Target: nucleoside triphosphate/diphosphate phosphatase from Bacillus cereus

Target sequence: MGFPKEGEKVQIHSYKHNGSIHRMWEETTILKGTQSLVIGANDRTVVTESDGRTWITREPAICYFHANYWFNVIGMLREEGVYYYCNLSSPFAYDSEALKYIDYDLDIKVYPDMTYTLLDEDEYEKHSQIMQYPPVIDTILKRNVAQLTQWIHQRKGPFAPDFVDMWYERYLMYRN

Starting minibinder: QSKKELEEYKEALSSALIAWSKILGVSEKIMKEVIQKLISLEVDSIDELIKGYRKKIAELIRRR

Folding the sequences together gives this model.
């Protein structure tokens, strides 16, 4: 299996544990692609929801995927600073169609001052029962929530102070 | 990496391979064969296990 290469434009597909499509992003430019780490960027890309409804993103976003972790991180550039949305997910996969992950409902929203909120715990509990998540999934997701909060406190990886701005500048080179 | 952590990770990744099989439209027979290969891996680290997992996803894609 290959990996996405710098300059490539790919789709991102998010699925639920039962195999159904959750959300799709039409176009993301790969800025770094290795066996374990993918960094991408998009701006004003079409998003398709599970019911087929579409909309267009309003902010530039830097996407961070690491094969060893059960989360991915989206850093969004807004007027007041960088916001992050961290999806608790399967480790990513990719093929000729898309970069793909399984969404496990839980999200962490991080504000520009690095305070954060865990979101959608009620949805996670509901989906865990409906889609029958094995108990080990809960164990590993909770471990990865702890890992994410540690990265946020340490300003590690995608949360490093200049990370989003520096990759956005690289993205601008491909947009033109 | 403790053996307990590696076994928990294997179990979680096996559950994810079940989901991937549904996403990719792979038969139950192929799914079970590929999951057994993951369970049978002799690895010393989560890094090596994740490399194996990604190879198993690639196998599912090839055999769909």
């Amino acid at each position: 299996m290959g990996f996405p290469k710098e300059g490539e434009k790919v789709q991102i597909h998010s699925y639920k544990h039962n195999g159904s499509i959750h959300r799709m992003w039409e176009e993301t430019t790969i800025l770094k692609g290795t066996q374990s780490l993918v960094i991408g960027a998009n701006d004003r890309t079409v998003v398709t929801e599970s019911d087929g409804r579409t909309w267009i993103t309003r902010e530039p976003a830097i996407c961070y995927f690491h094969a060893n972790y059960w989360f991915n991180v989206i850093g969004m550039l807004r007027e007041e600073g960088v916001y992050y949305y961290c999806n608790l997910s399967s480790p990513f996969a990719y093929d000729s169609e898309a970069l793909k992950y399984i969404d496990y409902d839980l999200d962490i929203k991080v504000y520009p001052d690095m305070t954060y909120t865990l979101l959608d715990e009620d949805e996670y509990e509901k989906h865990s029962q409906i889609m029958q998540y094995p108990p080990v999934i809960d164990t590993i997701l909770k471990r990865n929530v702890a890992q994410l909060t540690q990265w946020i406190h340490q300003r590690k990886g995608p949360f490093a102070p200049d990370f989003v701005d520096m990759w956005y500048e690289r993205y601008l080179m491909y947009r033109n | 990496q403790s053996k307990k952590e590696l076994e928990e990770y294997k179990e979680a990744l096996s559950s994810a391979l079940i989901a991937w099989s549904k996403i990719l439209g792979v038969s139950e027979k192929i799914m079970k064969e590929v999951i057994q290969k993951l369970i049978s891996l002799e690895v010393d680290s989560i890094d090596e296990l994740i490399k194996g997992y990604r190879k198993k996803i690639a196998e599912l894609i090839r055999r769909r």

All structures and binding changes described here were predicted by computation, not observed in experiments.

## Mutant 1

The binder received alanine in place of Lys51, which had no lasting contact, and glutamine in place of Arg54, which touched target Met1 and Phe92 and hydrogen-bonded to the Gln35 and Phe92 backbones. In silico, the pair raised affinity slightly and was kept. Gln54 retained only the Phe92 hydrogen bond, suggesting that arginine's reach was unnecessary.

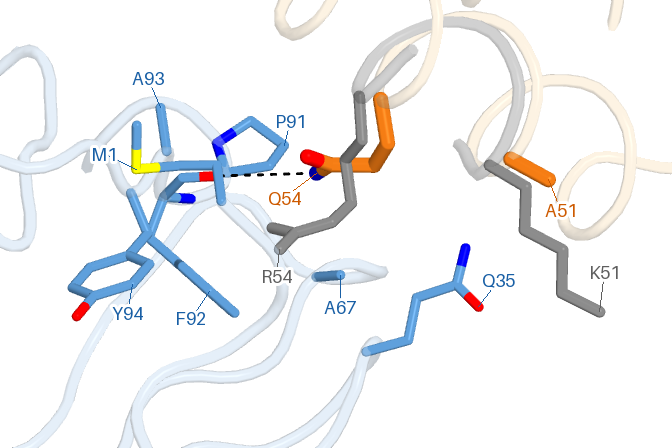
Glutamine in place of Arg54 and alanine in place of Lys51 (old side chains gray, new orange), near target Gln35 and Phe92 (blue). In every panel, a dashed line is a polar contact in that particular model; only those that persist from model to model count as bonds in the text.

## Mutant 2

Glycine in place of Leu24, which grazed target Asp95 and Lys100, came with histidine in place of Arg64, which formed a salt bridge with Asp95. If these mutations were made, binding would probably be untouched. Neither new residue held a contact, so the old ones seemed dispensable.

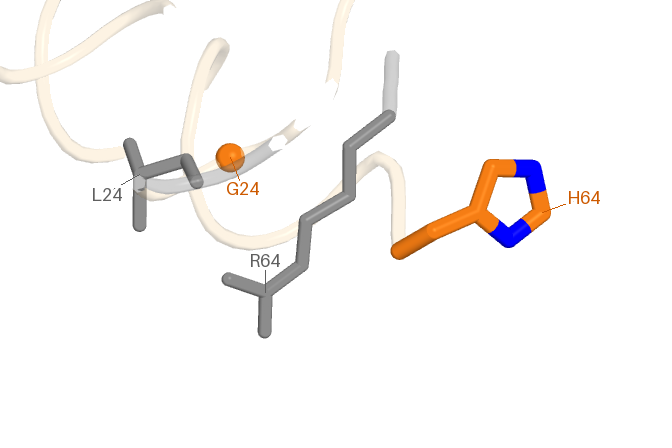
Histidine in place of Arg64 and glycine in place of Leu24, with the old binder overlaid on the new pose and no target residue nearby.

## Mutant 3

Isoleucine in place of Tyr9 accompanied methionine in place of Ala12. Both old residues touched target Trp70 and Ile140; the tyrosine also hydrogen-bonded to Trp70 and the Asn68 backbone. Following these mutations, predicted binding was reduced. Ile9 kept only target Ile140, while Met12 extended to target Tyr104, Pro134 and Ile137. Added bulk apparently did not replace the tyrosine's interactions, though neither mutation was tested alone.

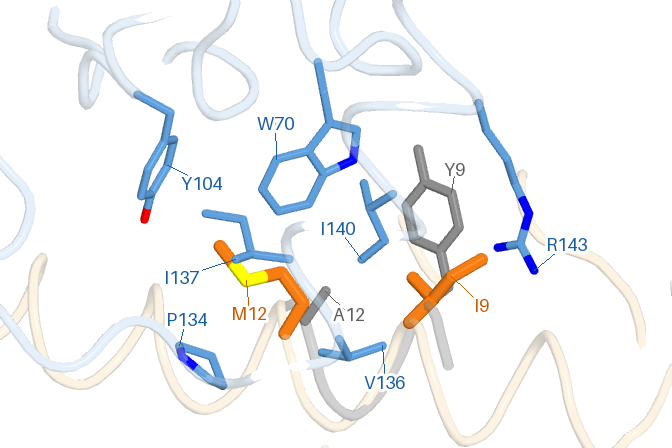
Methionine in place of Ala12 and isoleucine in place of Tyr9, near target Trp70 and Ile140.

## Mutant 4

Isoleucine went in place of both Glu8, salt-bridged to target Arg143, and Trp20, which covered target Ala93, Lys100, Tyr101 and Ile102. This binder was predicted to match the best design so far. Ile8 made only glancing contacts and Ile20 kept just target Ile102, so neither the charge nor the large ring appeared essential.

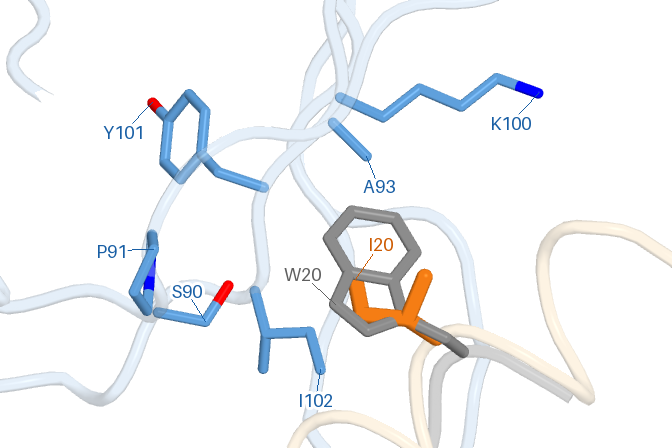
Isoleucine in place of Trp20, near target Ala93 and Ile102.

## Mutant 5

Aspartate in place of Ser40, which had no stable contact, joined phenylalanine in place of Tyr53, which rested on target Pro91. In silico, the pair lowered affinity. Phe53 still met that proline and Asp40 made no lasting contact, leaving no clear local explanation. Elsewhere, binder Gln54 lost its hydrogen bond to target Phe92.

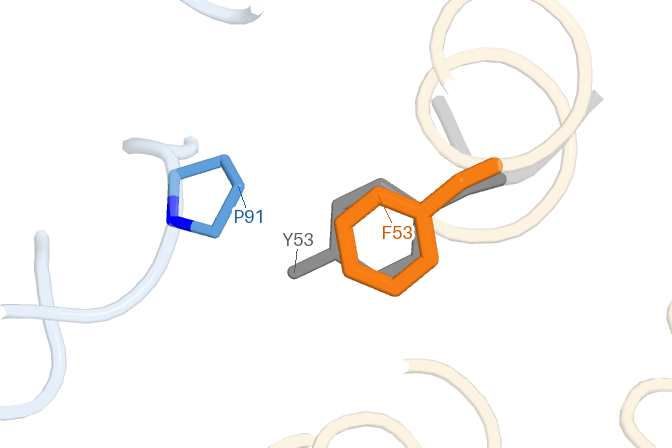
Phenylalanine in place of Tyr53, beside target Pro91.

## Mutant 6

This mutant had aspartate in place of Glu8, the partner of target Arg143, and valine in place of Tyr9, which engaged target Asn68, Trp70 and Ile140. If both were introduced, binding would probably be slightly compromised. Aspartate preserved the salt bridge, but valine only brushed Ile140, perhaps being too small to cover this patch.

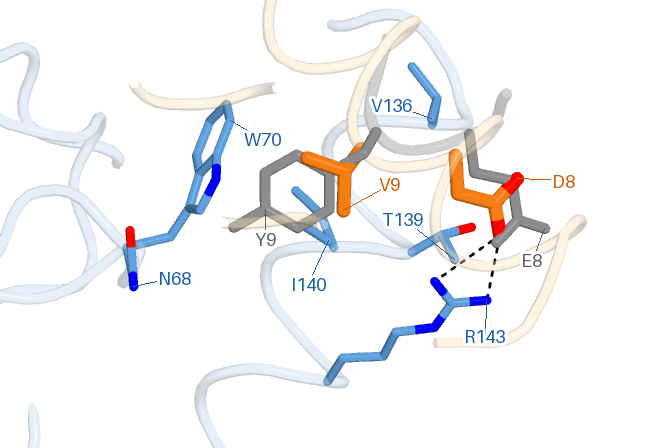
Aspartate in place of Glu8 and valine in place of Tyr9, near target Ile140 and Arg143.

## Mutant 7

Methionine in place of Ala12, which faced target Trp70, Val136 and Ile140, was paired with phenylalanine in place of Trp20, which lay across the target's strands. Following these mutations, modelled binding was essentially unaltered. Phe20 kept the tryptophan's partners, suggesting that a smaller ring sufficed. Met12 met target Val136, Thr139 and Ile140.

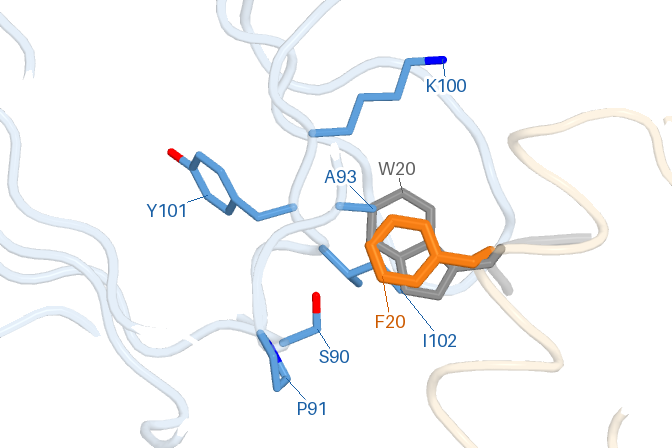
Phenylalanine in place of Trp20, near target Ala93, Lys100, Tyr101 and Ile102.

## Mutant 8

Histidine went in place of Glu8, which contacted target Val136 and Arg143, and tryptophan in place of Ile50, which touched target Ala67 and Asn68. The binder matched the best design so far in predicted affinity. Trp50 reached target Trp70 and hydrogen-bonded to the Asn68 backbone, possibly offsetting the salt bridge lost at position 8.

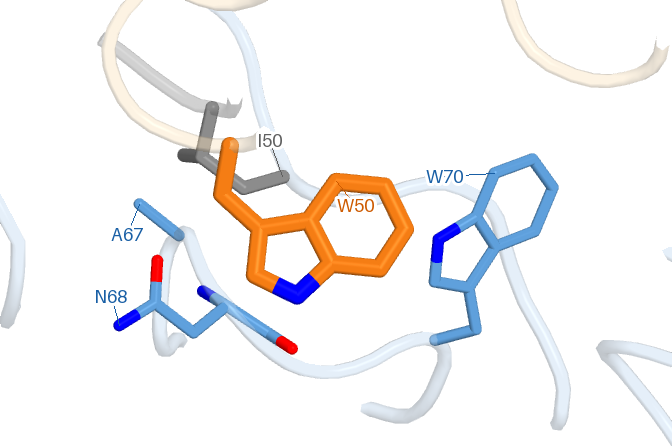
Tryptophan in place of Ile50, near target Ala67, Asn68 and Trp70.

## Mutant 9

Phenylalanine in place of Leu13, which leaned on target Trp70, came with tyrosine in place of Asp47, which hydrogen-bonded to target Asn68. In silico, affinity hardly changed. Each ring kept its predecessor's partner, with the tyrosine's packing perhaps standing in for the lost hydrogen bond.

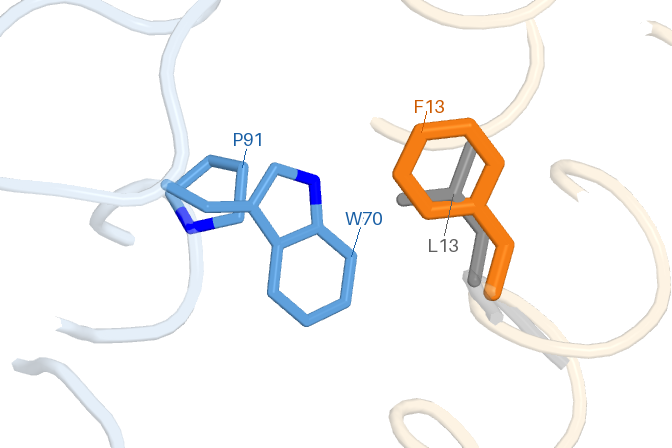
Phenylalanine in place of Leu13, near target Trp70 and Pro91.

## Mutant 10

Isoleucine in place of Tyr9, the hydrogen-bonding partner of target Asn68 and Trp70, returned alongside phenylalanine in place of Glu11, which touched target Val136. If these mutations were made, binding would probably stay about the same. Ile9 only skimmed the target, but Phe11 lay against target Val136, a nonpolar pairing that may have compensated.

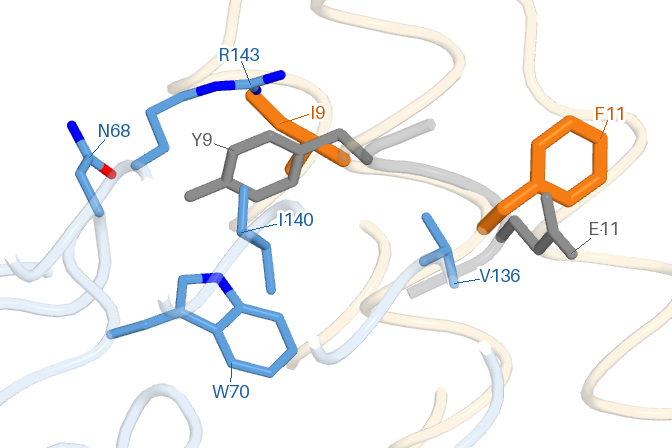
Isoleucine in place of Tyr9 and phenylalanine in place of Glu11, near target Trp70 and Val136.

## Mutant 11

The binder took valine in place of Ala19, which touched target His17, and methionine in place of Trp20, which covered target Ala93 and Lys100 through Ile102. Following these mutations, predicted binding was enhanced, and both were carried forward. Val19 spanned target His17 and Ile102, while Met20 retained all the ring's partners except Tyr101. Mutants with other residues at position 20 had been neutral, so valine's extra bulk, methionine's flexibility or both may have improved the fit.

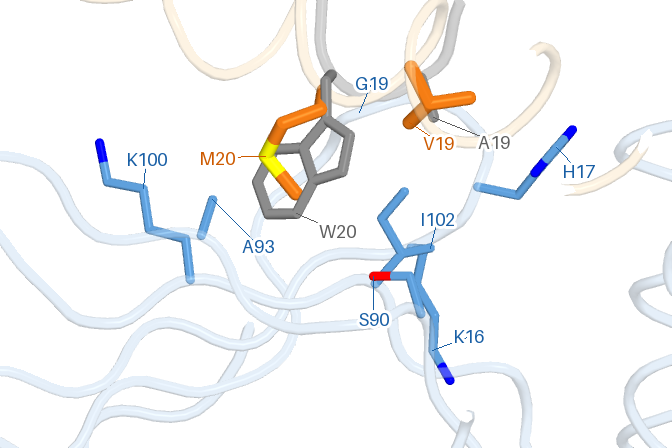
Methionine in place of Trp20 and valine in place of Ala19, near target His17, Ala93 and Ile102.

## Mutant 12

Glutamate in place of Asp47 and serine in place of Ile50 changed two neighbours of target Asn68, the first hydrogen-bonded to it and the second resting against it. This binder was predicted to outbind the best design so far and replaced it. Ser50 took over the hydrogen bonding, while Glu47 made only faint contact. A small hydroxyl side chain plausibly suited this polar loop residue, although its effect was not isolated.

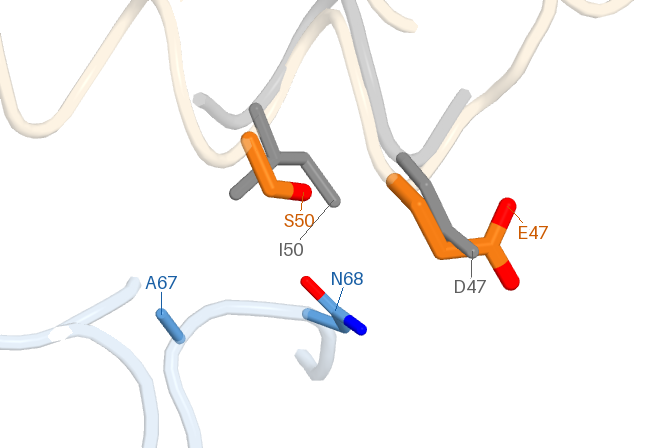
Serine in place of Ile50 and glutamate in place of Asp47, near target Ala67 and Asn68.

## Mutant 13

Arginine in place of Glu5, which grazed target Arg143, accompanied glutamine in place of Lys55, which had no persistent contact. In silico, the pair left affinity about the same. Arg5 lay against target Arg143, where packing may have balanced charge repulsion, and Gln55 just reached target Gln35.

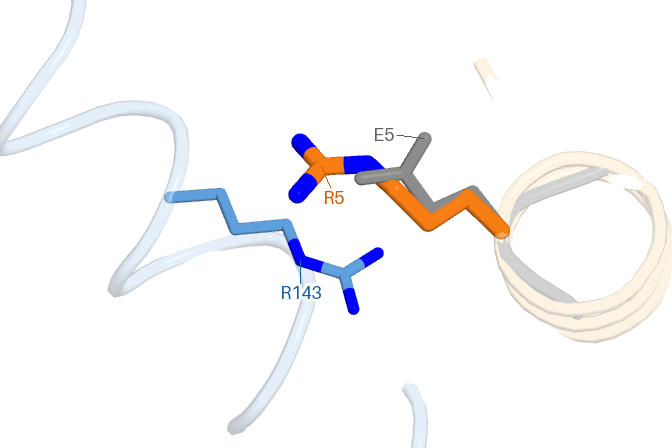
Arginine in place of Glu5, beside target Arg143.

## Mutant 14

Methionine went in place of Ser15, which touched target Ile137, and asparagine in place of Lys55, which lacked a regular partner. If both were introduced, binding would probably be unaffected. Met15 added target Pro134 and Asn55 hydrogen-bonded to target Gln35; the contacts did not explain the lack of benefit.

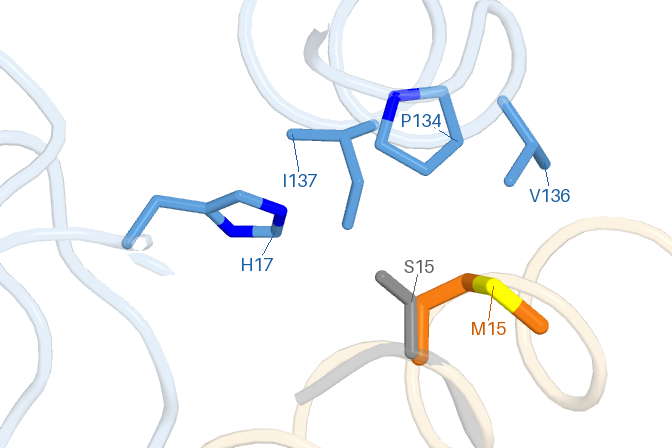
Methionine in place of Ser15, near target Pro134 and Ile137.

## Mutant 15

Phenylalanine in place of Glu8, salt-bridged to target Arg143, joined leucine in place of Tyr9, which contacted target Asn68, Trp70 and Ile140. Following these mutations, computed binding was practically unaltered. Leu9 scarcely reached the target, but Phe8 spread over target Val136, Thr139, Ile140 and Arg143, perhaps making up the difference.

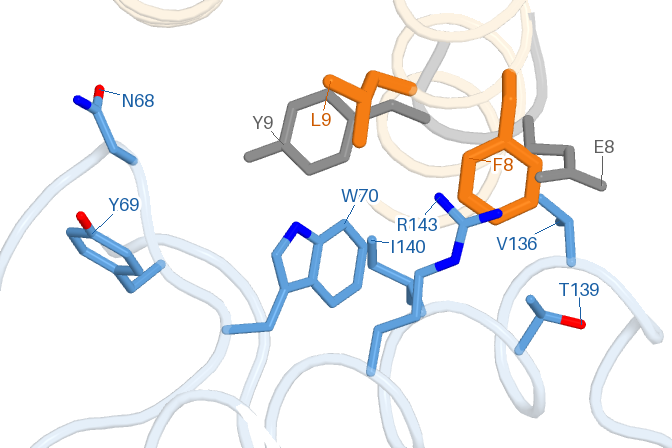
Phenylalanine in place of Glu8 and leucine in place of Tyr9, near target Val136, Ile140 and Arg143.

## Mutant 16

Methionine went in place of both Ser50 and Gln54, which hydrogen-bonded to target Asn68 and the Phe92 backbone, respectively. The binder was predicted to equal the best design so far. Met50 touched target Asn68 and Pro91, and Met54 target Ala67 and Phe92, apparently an even trade of hydrogen bonds for packing.

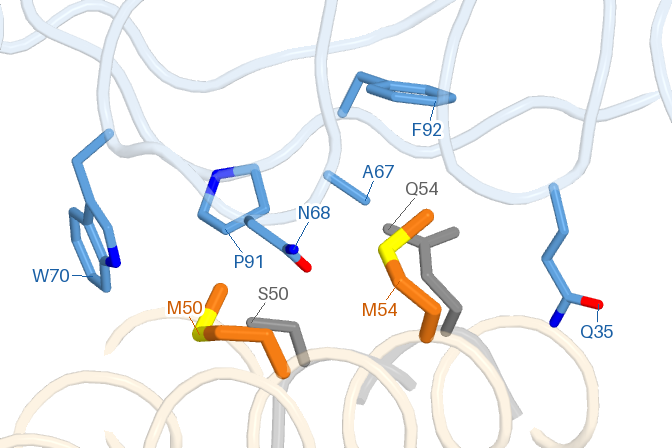
Methionine in place of both Gln54 and Ser50, near target Asn68, Pro91 and Phe92.

## Mutant 17

Serine in place of Glu47, which brushed target Asn68, came with phenylalanine in place of Ile61, which touched target Asp95. In silico, the pair lowered affinity. Ser47 hydrogen-bonded to target Asn68 and Phe61 added target Ser96. However, binder Tyr9 lost its bond to the Asn68 backbone, and binder Met20 lost target Ala93 and Tyr101, suggesting that the mutations unsettled neighbouring contacts.

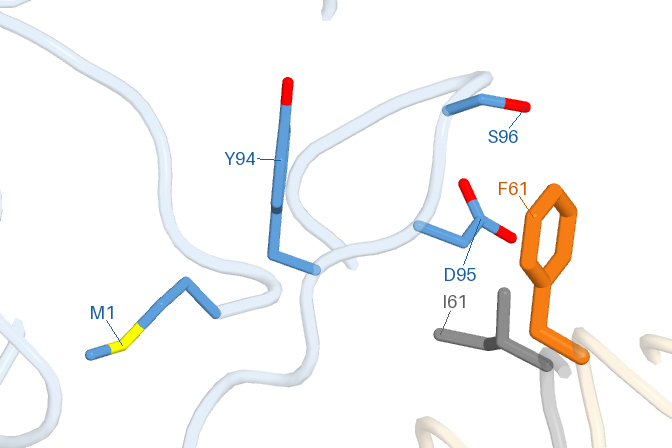
Phenylalanine in place of Ile61, near target Asp95 and Ser96.

## The resulting design

The best design overall was mutant 12: QSKKELEEYKEALSSALIVMSKILGVSEKIMKEVIQKLISLEVDSIEELSAGYQKKIAELIRRR

It carried Val19, Met20, Glu47, Ser50, Ala51 and Gln54, and was predicted to bind far better than the start, with a confidently modelled interface.

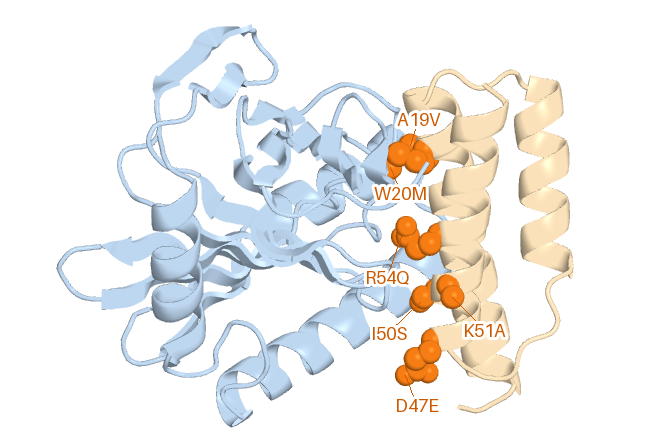
The final complex, with the target pale blue, the binder pale orange and side chains differing from the start as orange spheres.

## What the predictions favored

On the binder's first helix, the predictions favored medium-sized nonpolar side chains, Val19 and Met20, against target His17, Ala93 and Ile102. Binder Tyr9, Ala12, Leu13 and Ala16 covered target Trp70, while Glu8 made a replaceable salt bridge to target Arg143.

On the third helix, they favored neutral hydrogen-bonding residues, Ser50 for target Asn68 and Gln54 for the target's Phe92 backbone, although paired methionines did about as well. Binder Tyr53, Ile57 and Ile61 covered target Pro91, Ala93 and Asp95.

The predictions argued against shrinking binder Tyr9, which was tolerated only alongside phenylalanine at position 8 or 11. They also disfavored binders combining Asp40 with Phe53, or Ser47 with Phe61. Every mutation came in a pair, so these preferences apply most securely to the combinations tried.